Biochemist: The target is an aspartyl protease: MGLTTQKLVVKERRQARRKATVNFLIDSGAVYSLVSAPLLKRLGIRPHRQVEFALADGTRITRKVGDAYFEYRGQGAAAPVIFGEEGDEPLLGATTLESLGLVLDPFKRQLIPMRMLLV

The starting binder is a nanobody: QWQLVESGGGLVQAGGSLRLSCTASGFTFSSYAMGWYRQTAGNEREWVALITRVGNTLYADSVKGRFTISRDNAKNTVYLQMNSLKPEDTAVYYCTARNFGISGPPKEYWGQGTPVTVSS

Where do they meet?

Structural biologist: The nanobody covers the target's acidic loop from Glu85 to Glu89, a hydrophobic stretch from Phe53 to Ala56, and a patch around Leu3, Leu25 and Asp27. Numbering is sequential along each chain, with no antibody scheme. All structures and changes in binding here are computed, not measured.

Biochemist: Is binding predicted to be stronger or weaker with N56G?

Structural biologist: Weaker. Asn56, in the binder's CDR2, only grazes target Asn23, and the glycine variant has no reliable pose. So slight a contact explains little; glycine may loosen the loop.

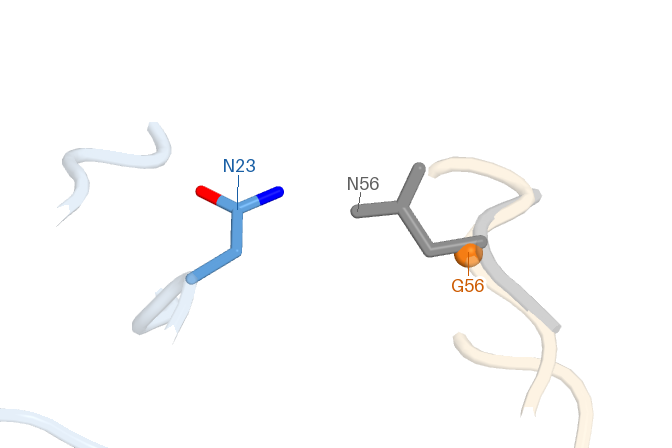
N56G overlaid on the earlier pose, with the old side chain gray, the new residue orange and target Asn23 blue. Only one of the repeated predictions is pictured each time, with dashes for its possible hydrogen bonds; only those that persist from model to model count as bonds in the text.

Biochemist: How does P106V affect predicted binding?

Structural biologist: Negatively. Pro106 in CDR3 rests against target Phe53 and Leu55. Valine is also hydrophobic, yet gives no convincing placement, perhaps because it lacks the ring that restrains proline's backbone.

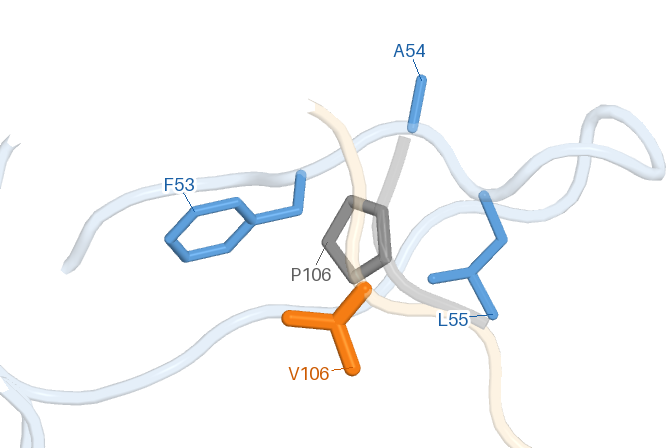
P106V overlaid on the earlier pose, with target Phe53, Ala54 and Leu55.

Biochemist: Should I expect R53Y to leave binding intact, or change it?

Structural biologist: Expect a change for the worse. Arg53 in CDR2 lies against target Leu3, Leu25 and Glu89, making a salt bridge and a backbone hydrogen bond with that glutamate. Tyrosine cannot supply the positive charge, and its pose is uncertain.

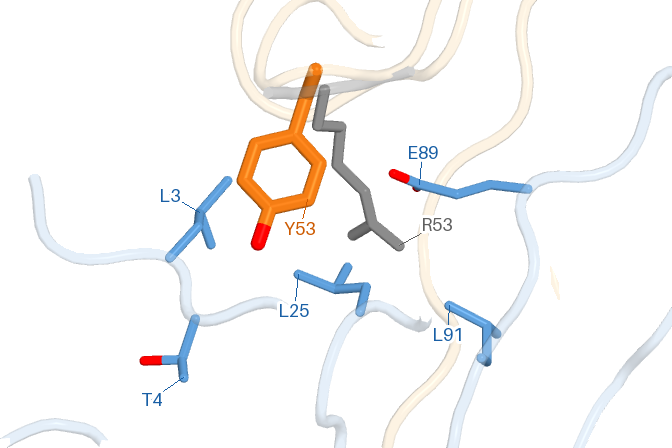
R53Y overlaid on the earlier pose, near target Leu3, Leu25 and Glu89.

Biochemist: Characterise the predicted outcome of R98K.

Structural biologist: Improved binding. Arg98 in CDR3 forms salt bridges with target Glu85 and Asp88, but sits near the target's positive Arg63. Lysine keeps the bridges without that close approach, which probably eases repulsion. This variant becomes the working design.

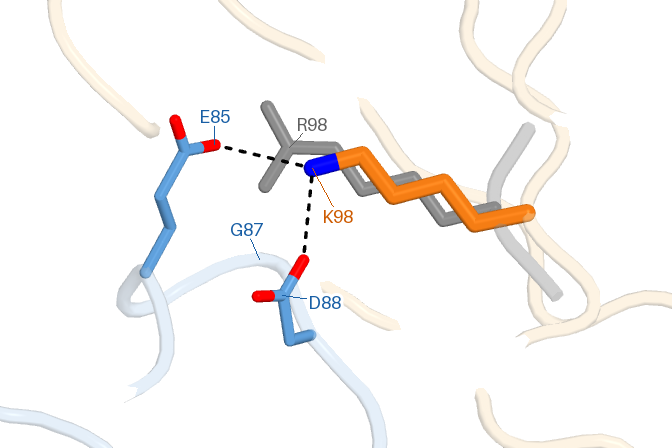
R98K with target Glu85, Gly87 and Asp88.

Biochemist: In which direction does P106Y move predicted binding?

Structural biologist: Downward. In the working design, binder Pro106 touches target Phe53, and its backbone hydrogen-bonds to that of target Ala56. Tyrosine yields no dependable pose; a bulky side chain on a freer backbone may disturb this arrangement.

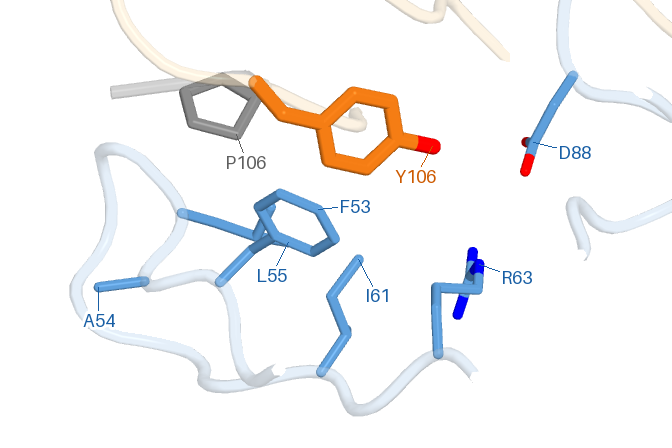
P106Y overlaid on the earlier pose, near target Phe53, Leu55, Ile61 and Arg63.

Biochemist: Does P106M make this a better binder?

Structural biologist: No, it is predicted to be far worse. The binder has no clear placement, so nothing shows whether the contacts with target Phe53 and Ala56 survive. Flexible methionine offers hydrophobic surface, but presumably none of proline's control over loop shape.

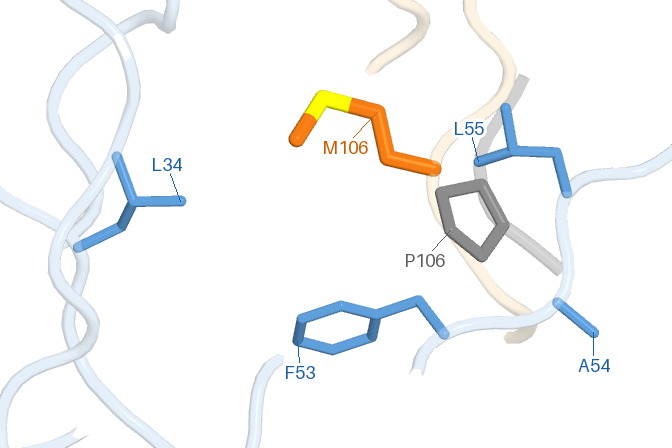
P106M overlaid on the earlier pose, near target Leu34, Phe53 and Leu55.

Biochemist: Which word fits K107A, stronger or weaker?

Structural biologist: Stronger, by a large predicted margin. Lys107 in CDR3 leans on target Ala56, whereas alanine just brushes target Leu55 and Ala56. Binder Ile102 gains contact with target Leu3 and Leu25, and binder Pro105 with target Ala56. Meanwhile binder Arg53 leaves target Leu25, and binder Glu108 leaves target Leu55. Removing a long, charged side chain may let CDR3 settle against this nonpolar surface. The working design now carries R98K and K107A.

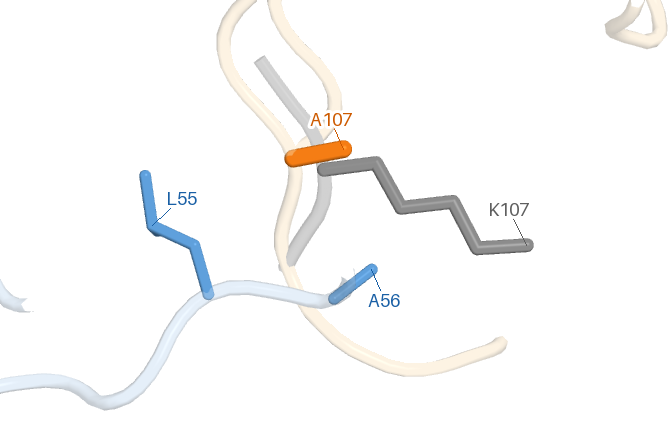
K107A with target Leu55 and Ala56.

Biochemist: How is binding affected by P106F?

Structural biologist: Negatively, in the prediction. Binder Pro106 now rests on target Leu55; phenylalanine meets target Phe53 instead, keeping the backbone hydrogen bond with target Ala56. Binder Arg53 regains target Leu25, but binder Ile102 loses target Leu3. Aromatic contact apparently does not make up for proline's fit.

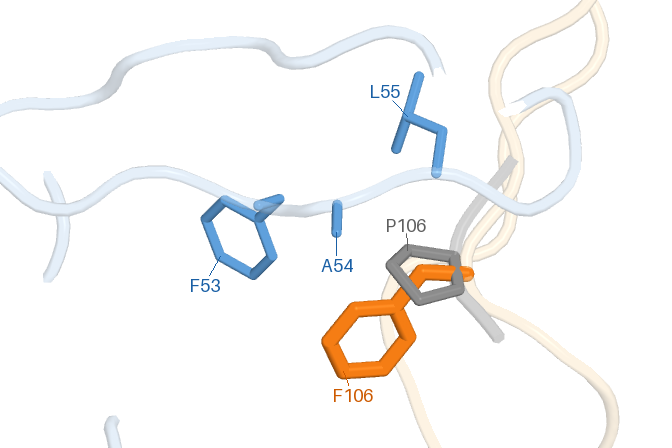
P106F with target Phe53, Ala54 and Leu55.

Biochemist: Would S31D leave binding intact, or change it?

Structural biologist: The predicted change is for the worse. Neither serine nor aspartate at this CDR1 position keeps a steady contact with the target, so the contacts don't explain the result.

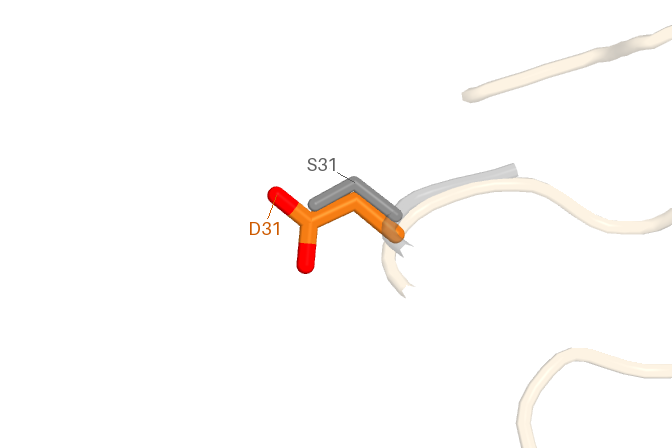
S31D, with no target residue close enough to be drawn.

Biochemist: How would you describe the outcome of A107E?

Structural biologist: Severely impaired binding is predicted. Binder Ala107 sits lightly against target Leu55 and Ala56, while glutamate leaves the pose unresolved. Since lysine also fares much worse than alanine, this spot seems to disfavor long, charged side chains of either sign.

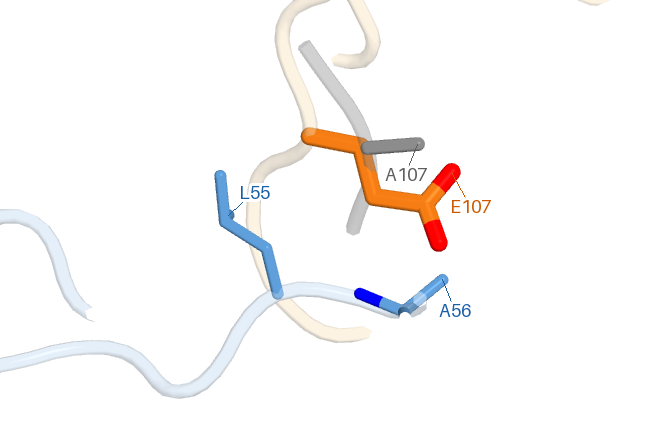
A107E overlaid on the earlier pose, with target Leu55 and Ala56.

Biochemist: Which way does computed binding go with T52Y?

Structural biologist: Sharply downward. Thr52 in CDR2 tucks against target Glu89, and no trustworthy pose emerges with tyrosine. Its ring is probably too large for the space beside the acidic loop.

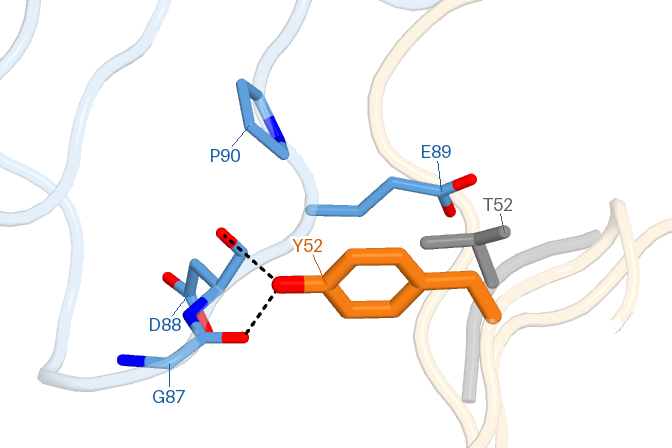
T52Y with target Gly87, Asp88, Glu89 and Pro90.

Biochemist: Is I102G predicted to make a better binder?

Structural biologist: Yes. Ile102 in CDR3 contacts target Leu3, Leu25 and Asp27, with a backbone hydrogen bond to the aspartate. Glycine keeps only that bond. However, binder Arg53 now reaches target Leu25 and forms a salt bridge with Asp27, and binder Phe100 gains target Leu34. Removing the side chain may make room for better interactions nearby. I102G joins the working design.

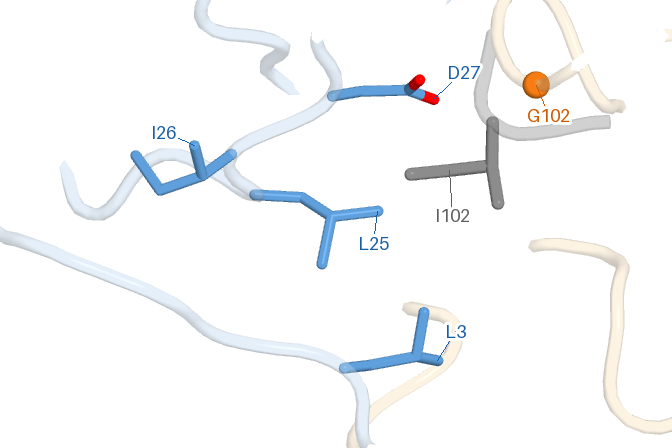
I102G with target Leu3, Leu25, Ile26 and Asp27.

Biochemist: Stronger or weaker for F100D?

Structural biologist: Much weaker, as modelled. Phe100 in CDR3 nestles against target Leu34, Ile61 and Asp88, and the aspartate variant cannot be placed with confidence. It likely pays both for losing hydrophobic packing and for bringing negative charge near target Asp88.

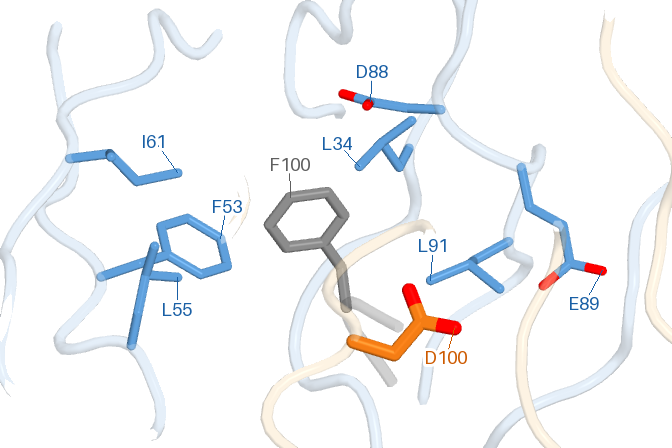
F100D overlaid on the earlier pose, near target Leu34, Ile61 and Asp88.

Biochemist: What effect does G102K have on predicted binding?

Structural biologist: A negative one. Binder Gly102 hydrogen-bonds through its backbone to target Asp27. Lysine loses that bond and merely skims target Asp27 and Gly29, forming no salt bridge despite its complementary charge.

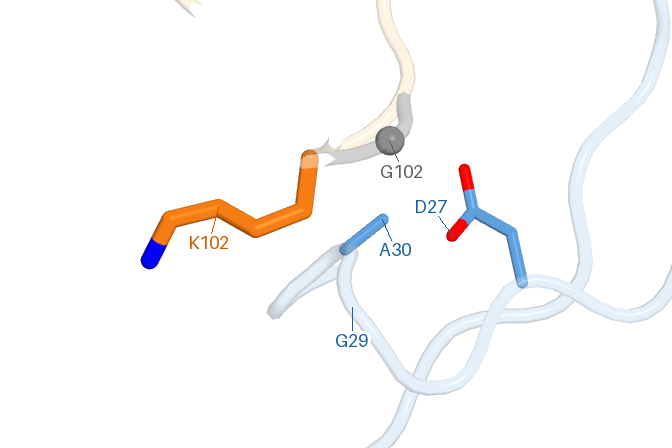
G102K with target Asp27, Gly29 and Ala30.

Biochemist: Should I expect G102D to preserve binding, or alter it?

Structural biologist: Expect it to worsen. Aspartate likewise trades the backbone bond for glancing contact with target Asp27 and Gly29, and binder Phe100 loses target Leu34. With both charges losing, backbone fit seems a likelier explanation than repulsion alone.

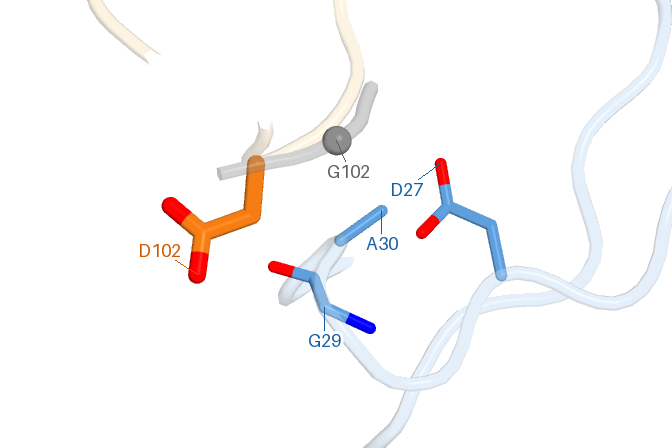
G102D with target Asp27, Gly29 and Ala30.

Biochemist: Characterise the computed result for T52V.

Structural biologist: Impaired binding. Valine sits against target Glu89 just as binder Thr52 does, and binder Glu108 even loses an unfavorable approach to target Asp88. The contacts don't account for the decline, though threonine's hydroxyl may suit these polar surroundings better than a methyl group.

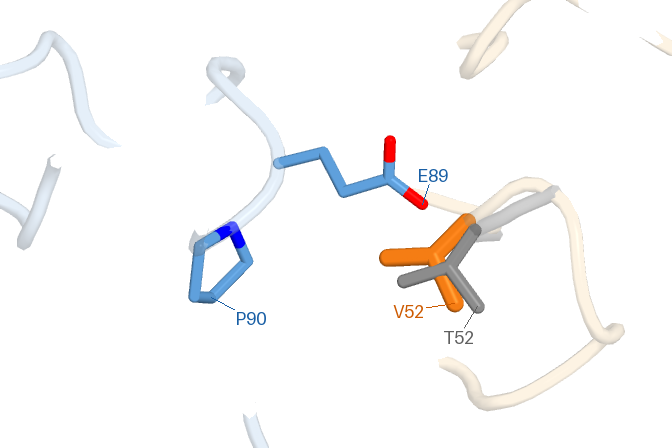
T52V with target Glu89 and Pro90.

Biochemist: What is the direction of any predicted change with A33P?

Structural biologist: Steeply downward. Both alanine and proline at this CDR1 position touch target Glu89. But the binder's framework Tyr37 loses its packing and its hydrogen bond to the backbone of target Gly87, and binder Arg53 loses target Leu25. Proline may distort the surface that cradles the acidic loop.

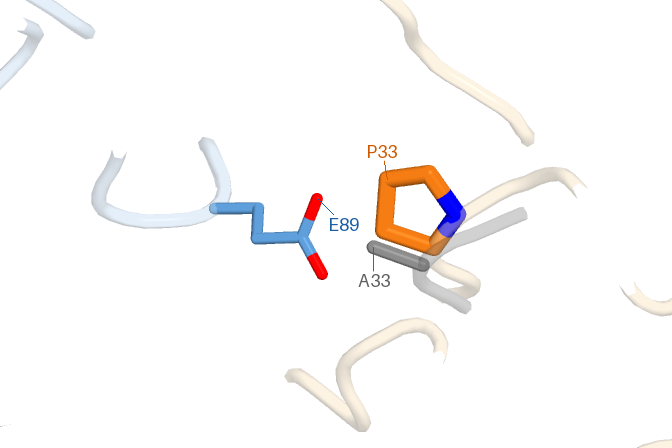
A33P with target Glu89.

Biochemist: Does R53N make a better binder?

Structural biologist: No, a far worse one by prediction. Binder Arg53 now bridges to target Asp27 and Glu89, keeps its backbone hydrogen bond to Glu89, and lies along target Leu3 and Leu25. Asparagine gives no credible pose, probably lacking both the reach and the charge.

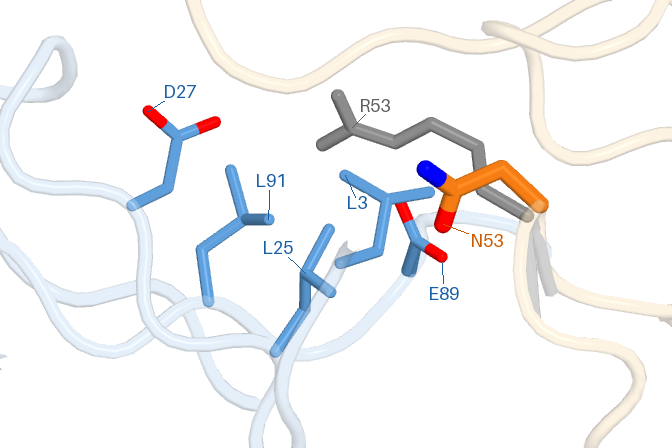
R53N overlaid on the earlier pose, near target Leu3, Leu25, Asp27 and Glu89.

Biochemist: Which design ranks highest overall?

Structural biologist: The one carrying R98K, I102G and K107A, which has a confidently modelled interface and is predicted to bind far better than the start: QWQLVESGGGLVQAGGSLRLSCTASGFTFSSYAMGWYRQTAGNEREWVALITRVGNTLYADSVKGRFTISRDNAKNTVYLQMNSLKPEDTAVYYCTAKNFGGSGPPAEYWGQGTPVTVSS

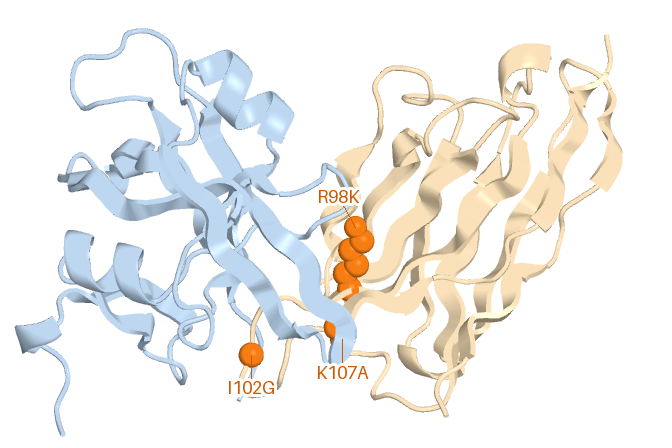
The whole final complex, with the target pale blue, the binder pale orange and the R98K, I102G and K107A positions as orange spheres.

Biochemist: So what does this target want from a binder?

Structural biologist: The predictions favor well-placed positive charge. Binder Arg53 reaches target Asp27 and Glu89, while binder Lys98 pairs with target Glu85 and Asp88 and stays clear of target Arg63. The acidic loop is also held by the binder's small Ala33 and Thr52 and its larger Tyr37, Trp47 and Leu50.

For the hydrophobic surfaces, they favor binder Phe100 against target Leu34 and Ile61, and binder Pro106 against target Phe53 and Leu55, where proline outranks every replacement tried. Nearby, small residues do best, with glycine at binder position 102 and alanine at 107, apparently because they let their neighbors fit.

On the binder, the predictions argue against charge at 102 or 107, aspartate at 31 or 100, a neutral replacement at 53, tyrosine or valine at 52, proline at 33 and glycine at 56.